Q: The target is a viral Holliday junction resolvase, with this sequence: MRYENNEDLKRELKAIKKFVGLFKGSYKKLGPNDIDFRIFDSNNKICAYAEVKGKSCLLKDSFPLYVAARKLVKLCDKRLNPIIMWACEDGIIYAKVPELVGEMRWGGRTEVRDEAVNDKELMVYFEDPKPFKYVKF

The starting minibinder is: MSEEELSKKQLKELLLDLIEERIKEEAKGGKKLPYSEETKKRMKEYRKKRRLTAAEVIEIREEYRKKIEEAEQ

A model of the two together, with the target as the first chain:
Amino acid sequence: MRYENNEDLKRELKAIKKFVGLFKGSYKKLGPNDIDFRIFDSNNKICAYAEVKGKSCLLKDSFPLYVAARKLVKLCDKRLNPIIMWACEDGIIYAKVPELVGEMRWGGRTEVRDEAVNDKELMVYFEDPKPFKYVKF
Amino acid sequence: MSEEELSKKQLKELLLDLIEERIKEEAKGGKKLPYSEETKKRMKEYRKKRRLTAAEVIEIREEYRKKIEEAEQ
């Protein structure tokens, strides 16, 4: 069961607003079972779908980035023109999903998470910064 | 079959399991489903890092979708 709080929503909204502002676009927050956002270009046409993840660190300290394999597979749909981004403290890091190359590993960040059986799952780590773009807040 | 080819085949099988679970989730309105016990076992049996290219996962998903469409004719 996933719990979201007001602080998570604030970080998510800050990131997507900064991102669409780069091209004078807009967004719509989708339902809890969908990808986080539908993105519209300056002509109000759908141009992308974005998943946004928070990361409590500075951009310079953000790597490796990671996401659950289950969520990455959800984003691996050519028709979505999918974007993934991480909202750090001082900016965002984002990439086009088809450009991603990562490493699959069982479990989470620490072995303490292994004790929570429901939290343990296949993860994908991205250590190569090449496909990612950065935007300071 | 070389070790490299066997590893790629094992990875593709795991990705197909994850894709199938995603499709089942979509059928239930996007409600998250727990991994099957078989999928959990496969995940635990991997003991070394596995490279994943998102473009390959996209291709696998499109192949699966095409097979479903052909079966529905």
């Amino acid at each position: 069961m996933r719990y979201e709080n007001n602080e998570d929503l604030k970080r998510e909204l800050k990131a997507i607003k900064k991102f669409v502002g780069l091209f004078k676009g807009s967004y719509k927050k989708l339902g809890p079972n969908d990808i986080d956002f539908r993105i519209f270009d300056s002509n109000n046409k759908i141009c992308a779908y974005a998943e946004v993840k928070g990361k409590s660190c500075l951009l310079k300290d953000s790597f490796p980035l990671y996401v659950a394999a289950r969520k990455l597979v959800k984003l691996c749909d050519k028709r979505l023109n999918p974007i993934i981004m991480w909202a750090c403290e001082d900016g965002i890091i984002y990439a086009k999903v088809p450009e991603l190359v990562g490493e699959m590993r069982w479990g989470g960040r620490t072995e303490v998470r292994d004790e929570a059986v429901n939290d343990k799952e296949l993860m994908v780590y991205f250590e190569d910064p090449k496909p990612f773009k950065y935007v300071k807040f | 079959m070389s070790e490299e080819e066997l590893s790629k085949k094992q990875l593709k099988e795991l990705l197909l399991d994850l894709i199938e679970e995603r499709i089942k989730e979509e059928a239930k309105g996007g409600k998250k489903l727990p991994y099957s016990e078989e999928t959990k076992k496969r995940m635990k049996e991997y003991r070394k890092k596995r490279r994943l290219t998102a473009a390959e996962v996209i291709e696998i998903r499109e192949e699966y979708r095409k097979k479903i469409e052909e079966a529905e004719q």

All structures and outcomes here are computed, not measured.

What does p.Lys49Pro do in the binder?

A: Predicted binding is reduced. Lys49, in a loop, only grazes target Glu103 and Met104. The proline variant cannot be placed reliably, so the cause is unclear.

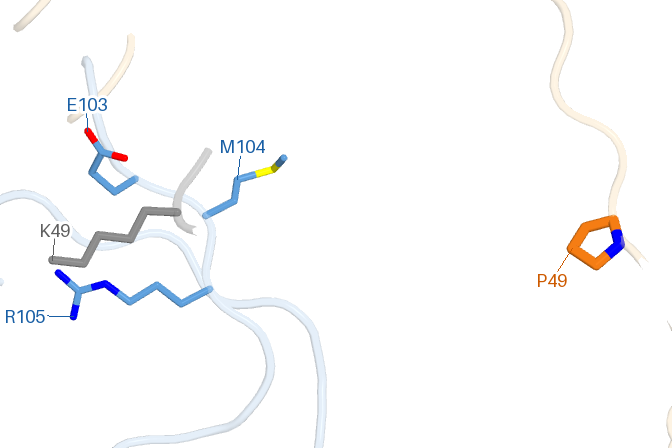
p.Lys49Pro near target Glu103, Met104 and Arg105, with the old side chain gray, the new one orange and target residues blue. Dashes in these pictures mark polar contacts in a single prediction; only those that persist from model to model count as bonds in the text.

Q: And p.Arg22Lys, in the first helix?

A: It ranks lower. Arg22 rests against target Lys74 despite their like charges. Lysine keeps the charge but leaves the binding mode uncertain, so arginine's broader tip may matter.

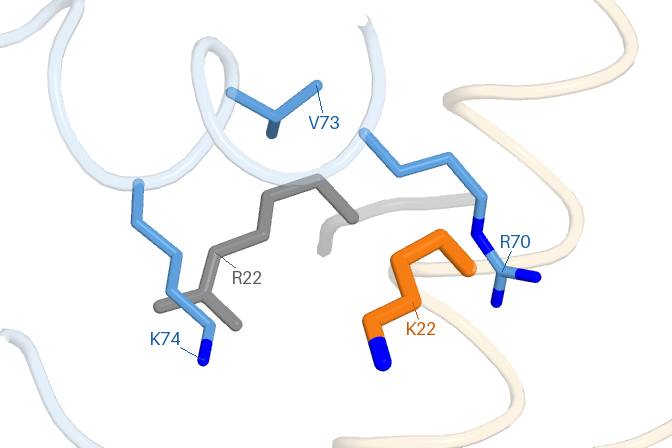
p.Arg22Lys with target Arg70, Val73 and Lys74.

Q: What about p.Lys31Glu, p.Tyr46Phe and p.Lys49Pro together?

A: This variant is predicted to bind far better and becomes the parent sequence. Neither Lys31 nor Tyr46 had a steady contact. Now Glu31 brushes target Asn33, while Phe46 lies against target Met104 and Leu122 and forms a backbone hydrogen bond with Trp106. Pro49 meets target Glu103 and Arg105, and binder Leu52 gains target Val124.

Losing the hydroxyl plausibly suits the ring to this nonpolar patch, but no single substitution can take the credit. Proline was unfavorable alone, so its effect may depend on its neighbors.

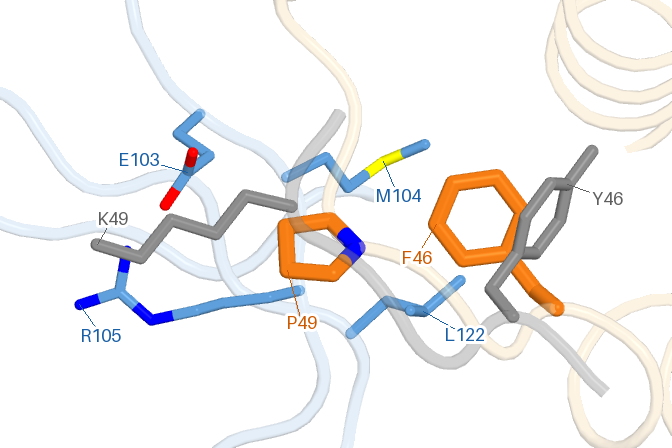
p.Lys49Pro and p.Tyr46Phe with target Glu103, Met104, Arg105 and Leu122.

Q: How do the loop substitutions p.Gly30Ser, p.Lys32Tyr and p.Tyr35Glu fare?

A: They rank far lower. Gly30 skims target Asn33, and Lys32 and Tyr35 both lean on target Arg70. No dependable arrangement emerges for the variant. Losing glycine's flexibility or the ring at 35 could each contribute.

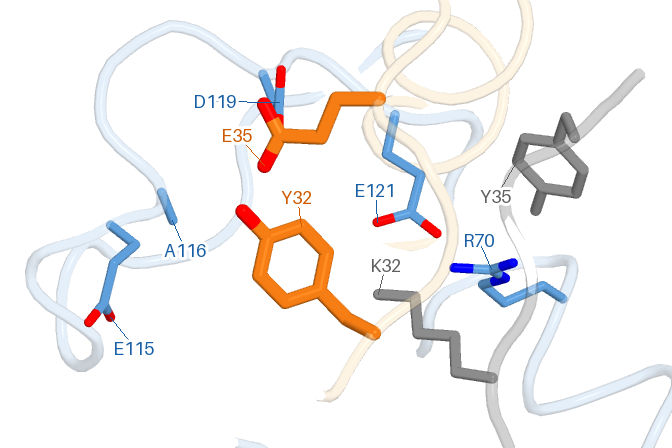
p.Lys32Tyr and p.Tyr35Glu, overlaid on the parent pose, with target Arg70, Glu115, Ala116, Asp119 and Glu121.

Q: What happens with p.Arg61Tyr, in the third helix?

A: Predicted binding is greatly reduced. Arg61 forms a salt bridge with target Asp77 and a hydrogen bond to the backbone of target Val73. Tyrosine cannot supply that charge pairing, which may be why the variant has no clear placement.

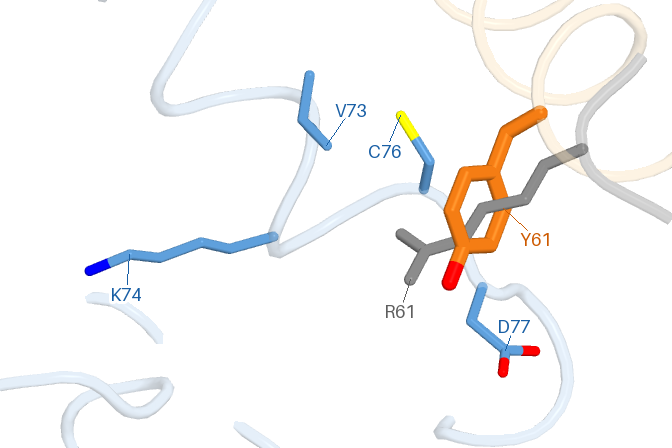
p.Arg61Tyr with target Val73, Lys74, Cys76 and Asp77.

Q: And p.Arg61Tyr combined with p.Arg50Glu and p.Ala55Lys?

A: The set is computed to be strongly unfavorable, with an unresolved interface. In the parent sequence, Arg50 pairs backbone to backbone with target Met104, and Ala55 sits at the edge of target Pro98. Tyr61 alone does comparable harm, so little can be said about the other two.

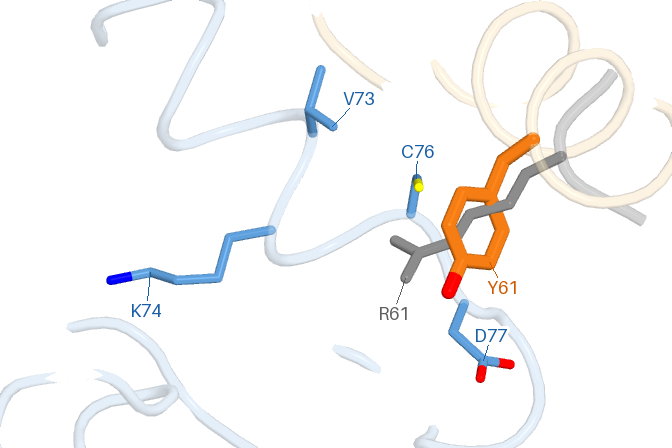
p.Arg61Tyr in the combined variant, with target Val73, Lys74, Cys76 and Asp77.

Q: What about p.Leu18Met, p.Glu25Trp and p.Val57Leu?

A: The variant is predicted to bind worse. The binder shifts, and position 18 moves from target Val73 to Leu122. Trp25 gives up glutamate's salt bridge with target Arg70 and finds no steady partner. Leu57 reaches target Leu72 and Val73 as well as Cys76, which valine already met, while binder Arg22 leaves target Lys74. The added nonpolar contacts apparently do not offset the losses.

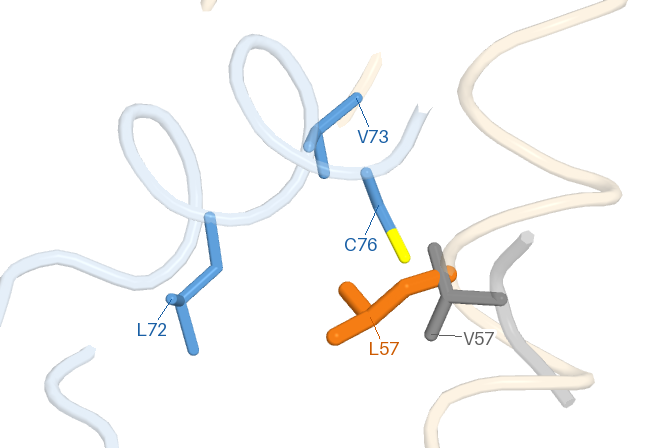
p.Val57Leu with target Leu72, Val73 and Cys76.

Q: What does p.Glu62Phe do?

A: It ranks much lower. Glu62, in the third helix, lies along target Lys78, though also near the like-charged Asp77. The phenylalanine variant has no trustworthy fit, perhaps because a bulky nonpolar ring suits this charged patch poorly.

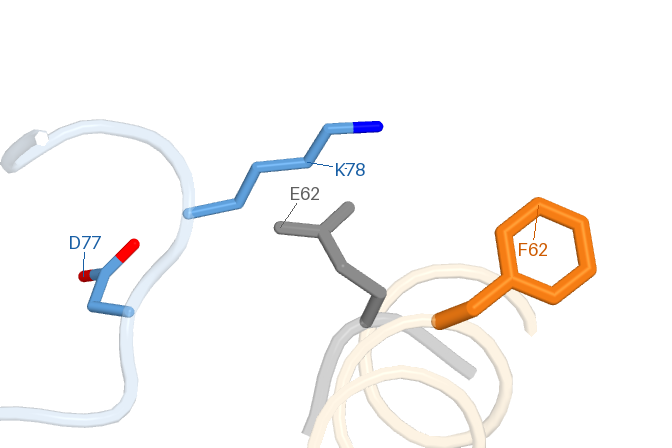
p.Glu62Phe, overlaid on the parent pose, with target Asp77 and Lys78.

Q: And p.Arg50Met, p.Arg61His and p.Arg65Gln?

A: Predicted binding is sharply reduced, and the binder's position is uncertain. Gln65 removes a positive charge near target Arg79, and Met50 could in principle keep its backbone pairing. The likeliest cause is His61, which is shorter than arginine and mostly uncharged, a poor partner for target Asp77.

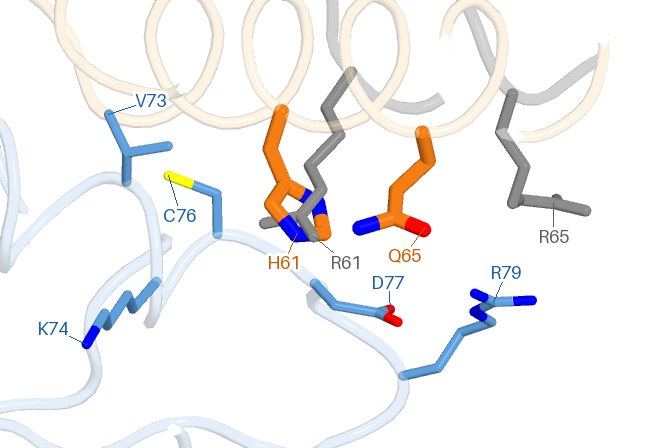
p.Arg61His and p.Arg65Gln with target Val73, Lys74, Cys76, Asp77 and Arg79.

Q: How does p.Leu18Glu fare?

A: It is computed to be very unfavorable. Leu18, in the first helix, covers target Val73. Glutamate gives no convincing complex, plausibly because burying a charge against a nonpolar side chain is costly.

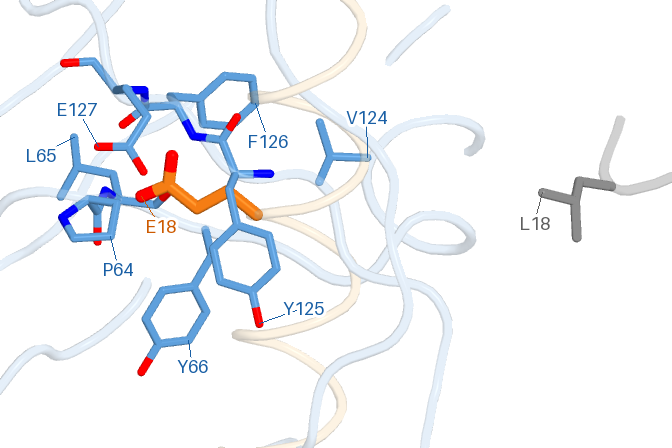
p.Leu18Glu, overlaid on the parent pose, with target Pro64, Leu65, Tyr66, Val124, Tyr125, Phe126 and Glu127.

Q: What about p.Leu52Val, in the binder's strand?

A: Predicted binding is improved, and Val52 joins the parent sequence. Like leucine, it pairs with the backbone of target Gly102 and contacts target Val124. Nearby, binder Thr53 gains target Val101, and binder Ala54 trades side-chain contact with target Leu100 for Pro98. Binder Ile58 loses target Lys78, and binder Arg65 no longer sits close to target Arg79. Valine's compact, branched shape favors strands and may seat this one better.

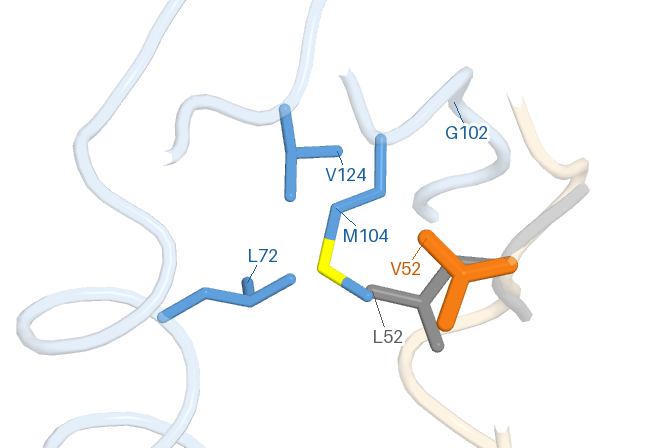
p.Leu52Val with target Leu72, Gly102, Met104 and Val124.

Q: And p.Val52Arg?

A: This is predicted to bind much worse, and no reliable arrangement is found. A long, charged side chain probably cannot occupy the nonpolar space beside target Val124 that accepts valine and leucine.

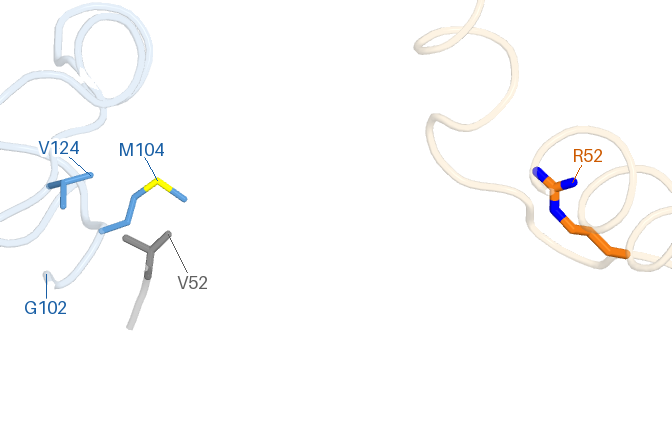
p.Val52Arg, overlaid on the parent pose, with target Gly102, Met104 and Val124.

Q: What happens with p.Ile19Tyr, p.Leu33Trp and p.Arg47Asn?

A: Together they rank far lower. Tyr19 meets target Val73 more fully than isoleucine does, and position 47 has no steady contact either way. Trp33 lies against target Glu121, without Leu33's backbone hydrogen bond to target Arg70. Binder Glu25 also loses its salt bridge to that arginine, so a weakened hold there may outweigh the new contacts.

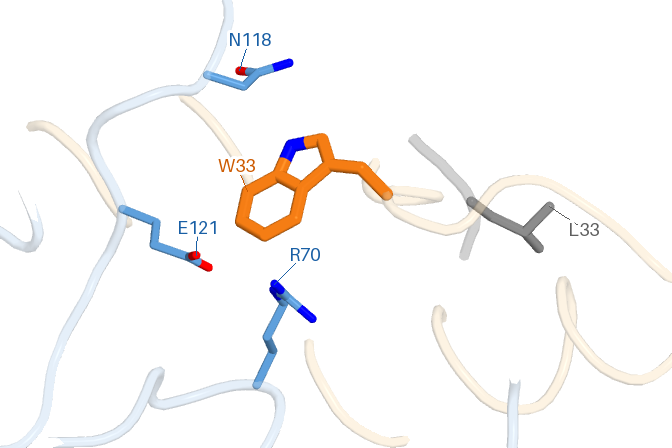
p.Leu33Trp, with the parent overlaid on the new pose, beside target Arg70, Asn118 and Glu121.

Q: And p.Leu11Asp, p.Ile58Ser and p.Arg61Ala?

A: They are computed to be highly unfavorable, leaving the interface undefined. Leu11 only brushes target Met104, but Ile58 covers target Cys76 and Pro98, and Arg61 holds target Asp77. Shrinking both probably strips away much of the third helix's grip.

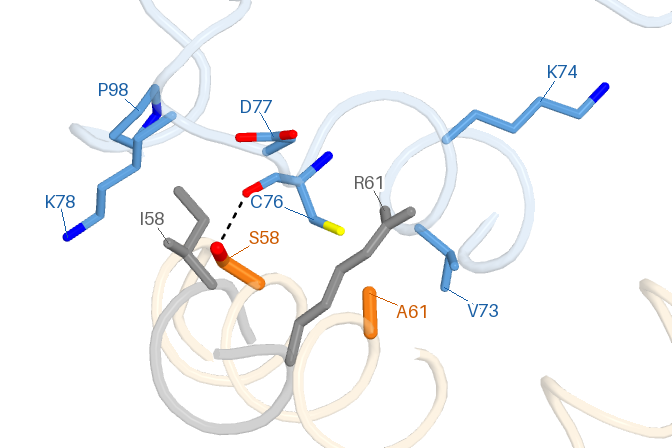
p.Arg61Ala and p.Ile58Ser with target Val73, Lys74, Cys76, Asp77, Lys78 and Pro98.

Q: What does p.Lys32Leu do?

A: Predicted binding is essentially unchanged, so Lys32 stays. Leucine keeps the contact with target Arg70 without the like charge, and binder Ile58 and Glu62 pick up target Lys78. Repulsion at this loop position seems to cost little.

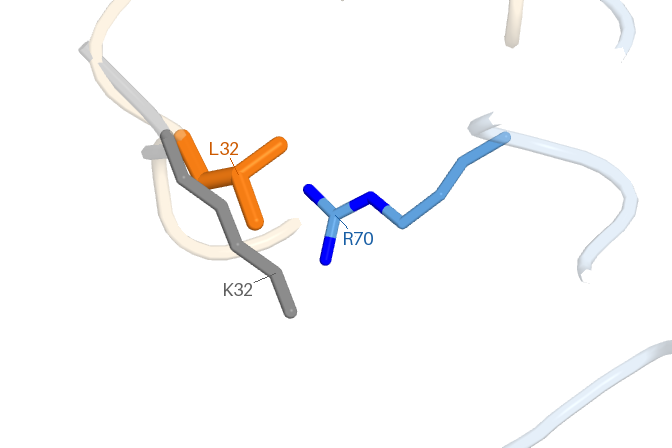
p.Lys32Leu with target Arg70.

Q: How about p.Tyr35Asp, p.Lys44Ser and p.Arg61Met?

A: The variant ranks far lower. Asp35 replaces the ring's contact with a salt bridge to target Arg70, but binder Glu25 loses its own. Ser44 drops a faint contact with target Trp106. Met61 merely grazes target Val73 and Cys76, without arginine's hydrogen bond or salt bridge. That loss is a likely contributor, since length alone cannot replace polar bonds.

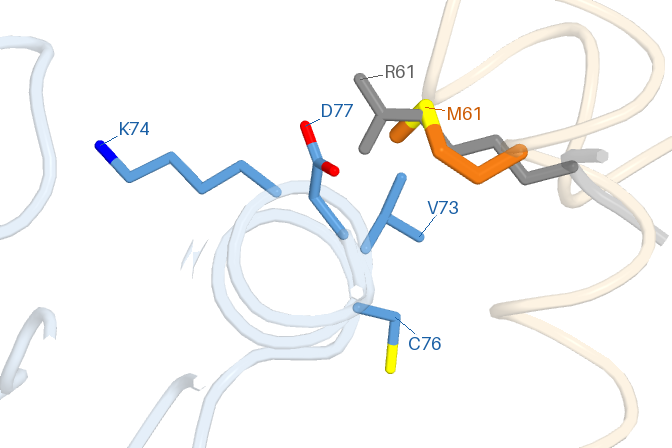
p.Arg61Met with target Val73, Lys74, Cys76 and Asp77.

Q: And p.Leu14Trp, p.Arg50Gln and p.Ala55Phe?

A: Predicted binding is much reduced, with no clear placement. Leu14 lightly meets target Met104 and Leu122, and Ala55 skims target Pro98, so large rings might crowd these spots. Arg50 pairs with target Met104 through its backbone, which does not explain any effect of glutamine.

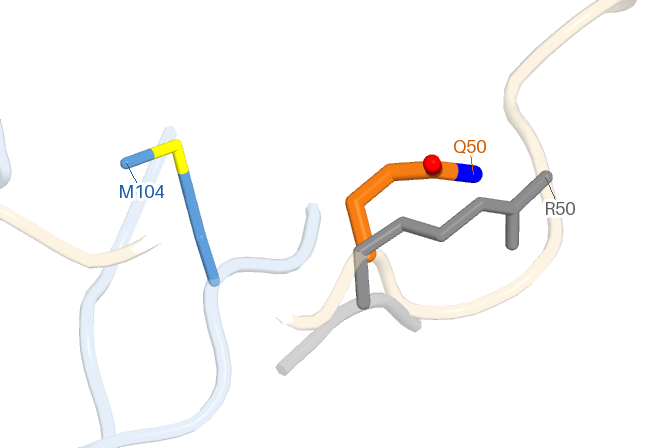
p.Arg50Gln with target Met104.

Q: What about p.Lys44Arg, in the second helix?

A: It ranks higher and is carried forward. Both residues make only slight contact with target Trp106, and the gain elsewhere is binder Glu62 meeting target Lys78. These contacts do not readily explain the improvement.

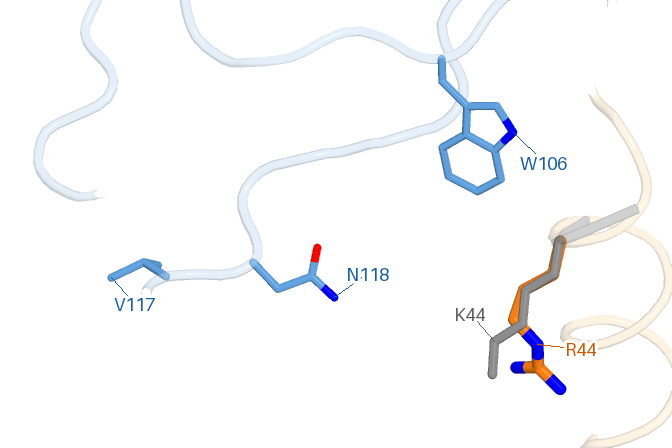
p.Lys44Arg with target Trp106, Val117 and Asn118.

Q: Which design is best overall?

A: The one carrying p.Lys31Glu, p.Lys44Arg, p.Tyr46Phe, p.Lys49Pro and p.Leu52Val. It is predicted to bind far better than the start, with a confidently modelled interface.

Its sequence is: MSEEELSKKQLKELLLDLIEERIKEEAKGGEKLPYSEETKKRMREFRKPRRVTAAEVIEIREEYRKKIEEAEQ

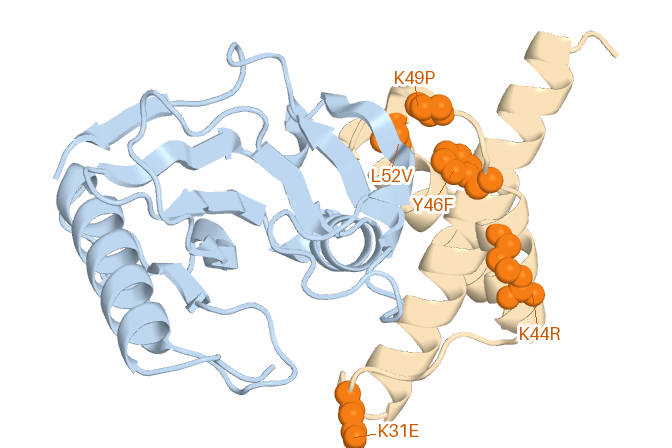
The final complex, with the target pale blue, the binder pale orange and side chains differing from the start as orange spheres.

Q: What does this target want from a binder?

A: The predictions favor a short strand whose positions 50 and 52 pair with the backbone of target Met104 and Gly102, with a compact nonpolar residue such as valine at 52. Beside it, binder Met43 and Phe46 cover the patch formed by target Met104, Trp106 and Leu122. Pro49 is favored only alongside Glu31 and Phe46, and arginine is preferred to lysine at 22 and 44.

Along the target's helix, they favor nonpolar side chains at binder positions 18, 57 and 58, against target Val73 and Cys76. Charged partners complete the interface: binder Arg61 for target Asp77, Glu25 for target Arg70, and Glu62 beside target Lys78. Binder position 32 accepts lysine or leucine.

The predictions argue against glutamate at 18, arginine at 52, phenylalanine at 62 and replacing Arg61, as well as combinations that gain contacts at the expense of the existing bonds to target Arg70.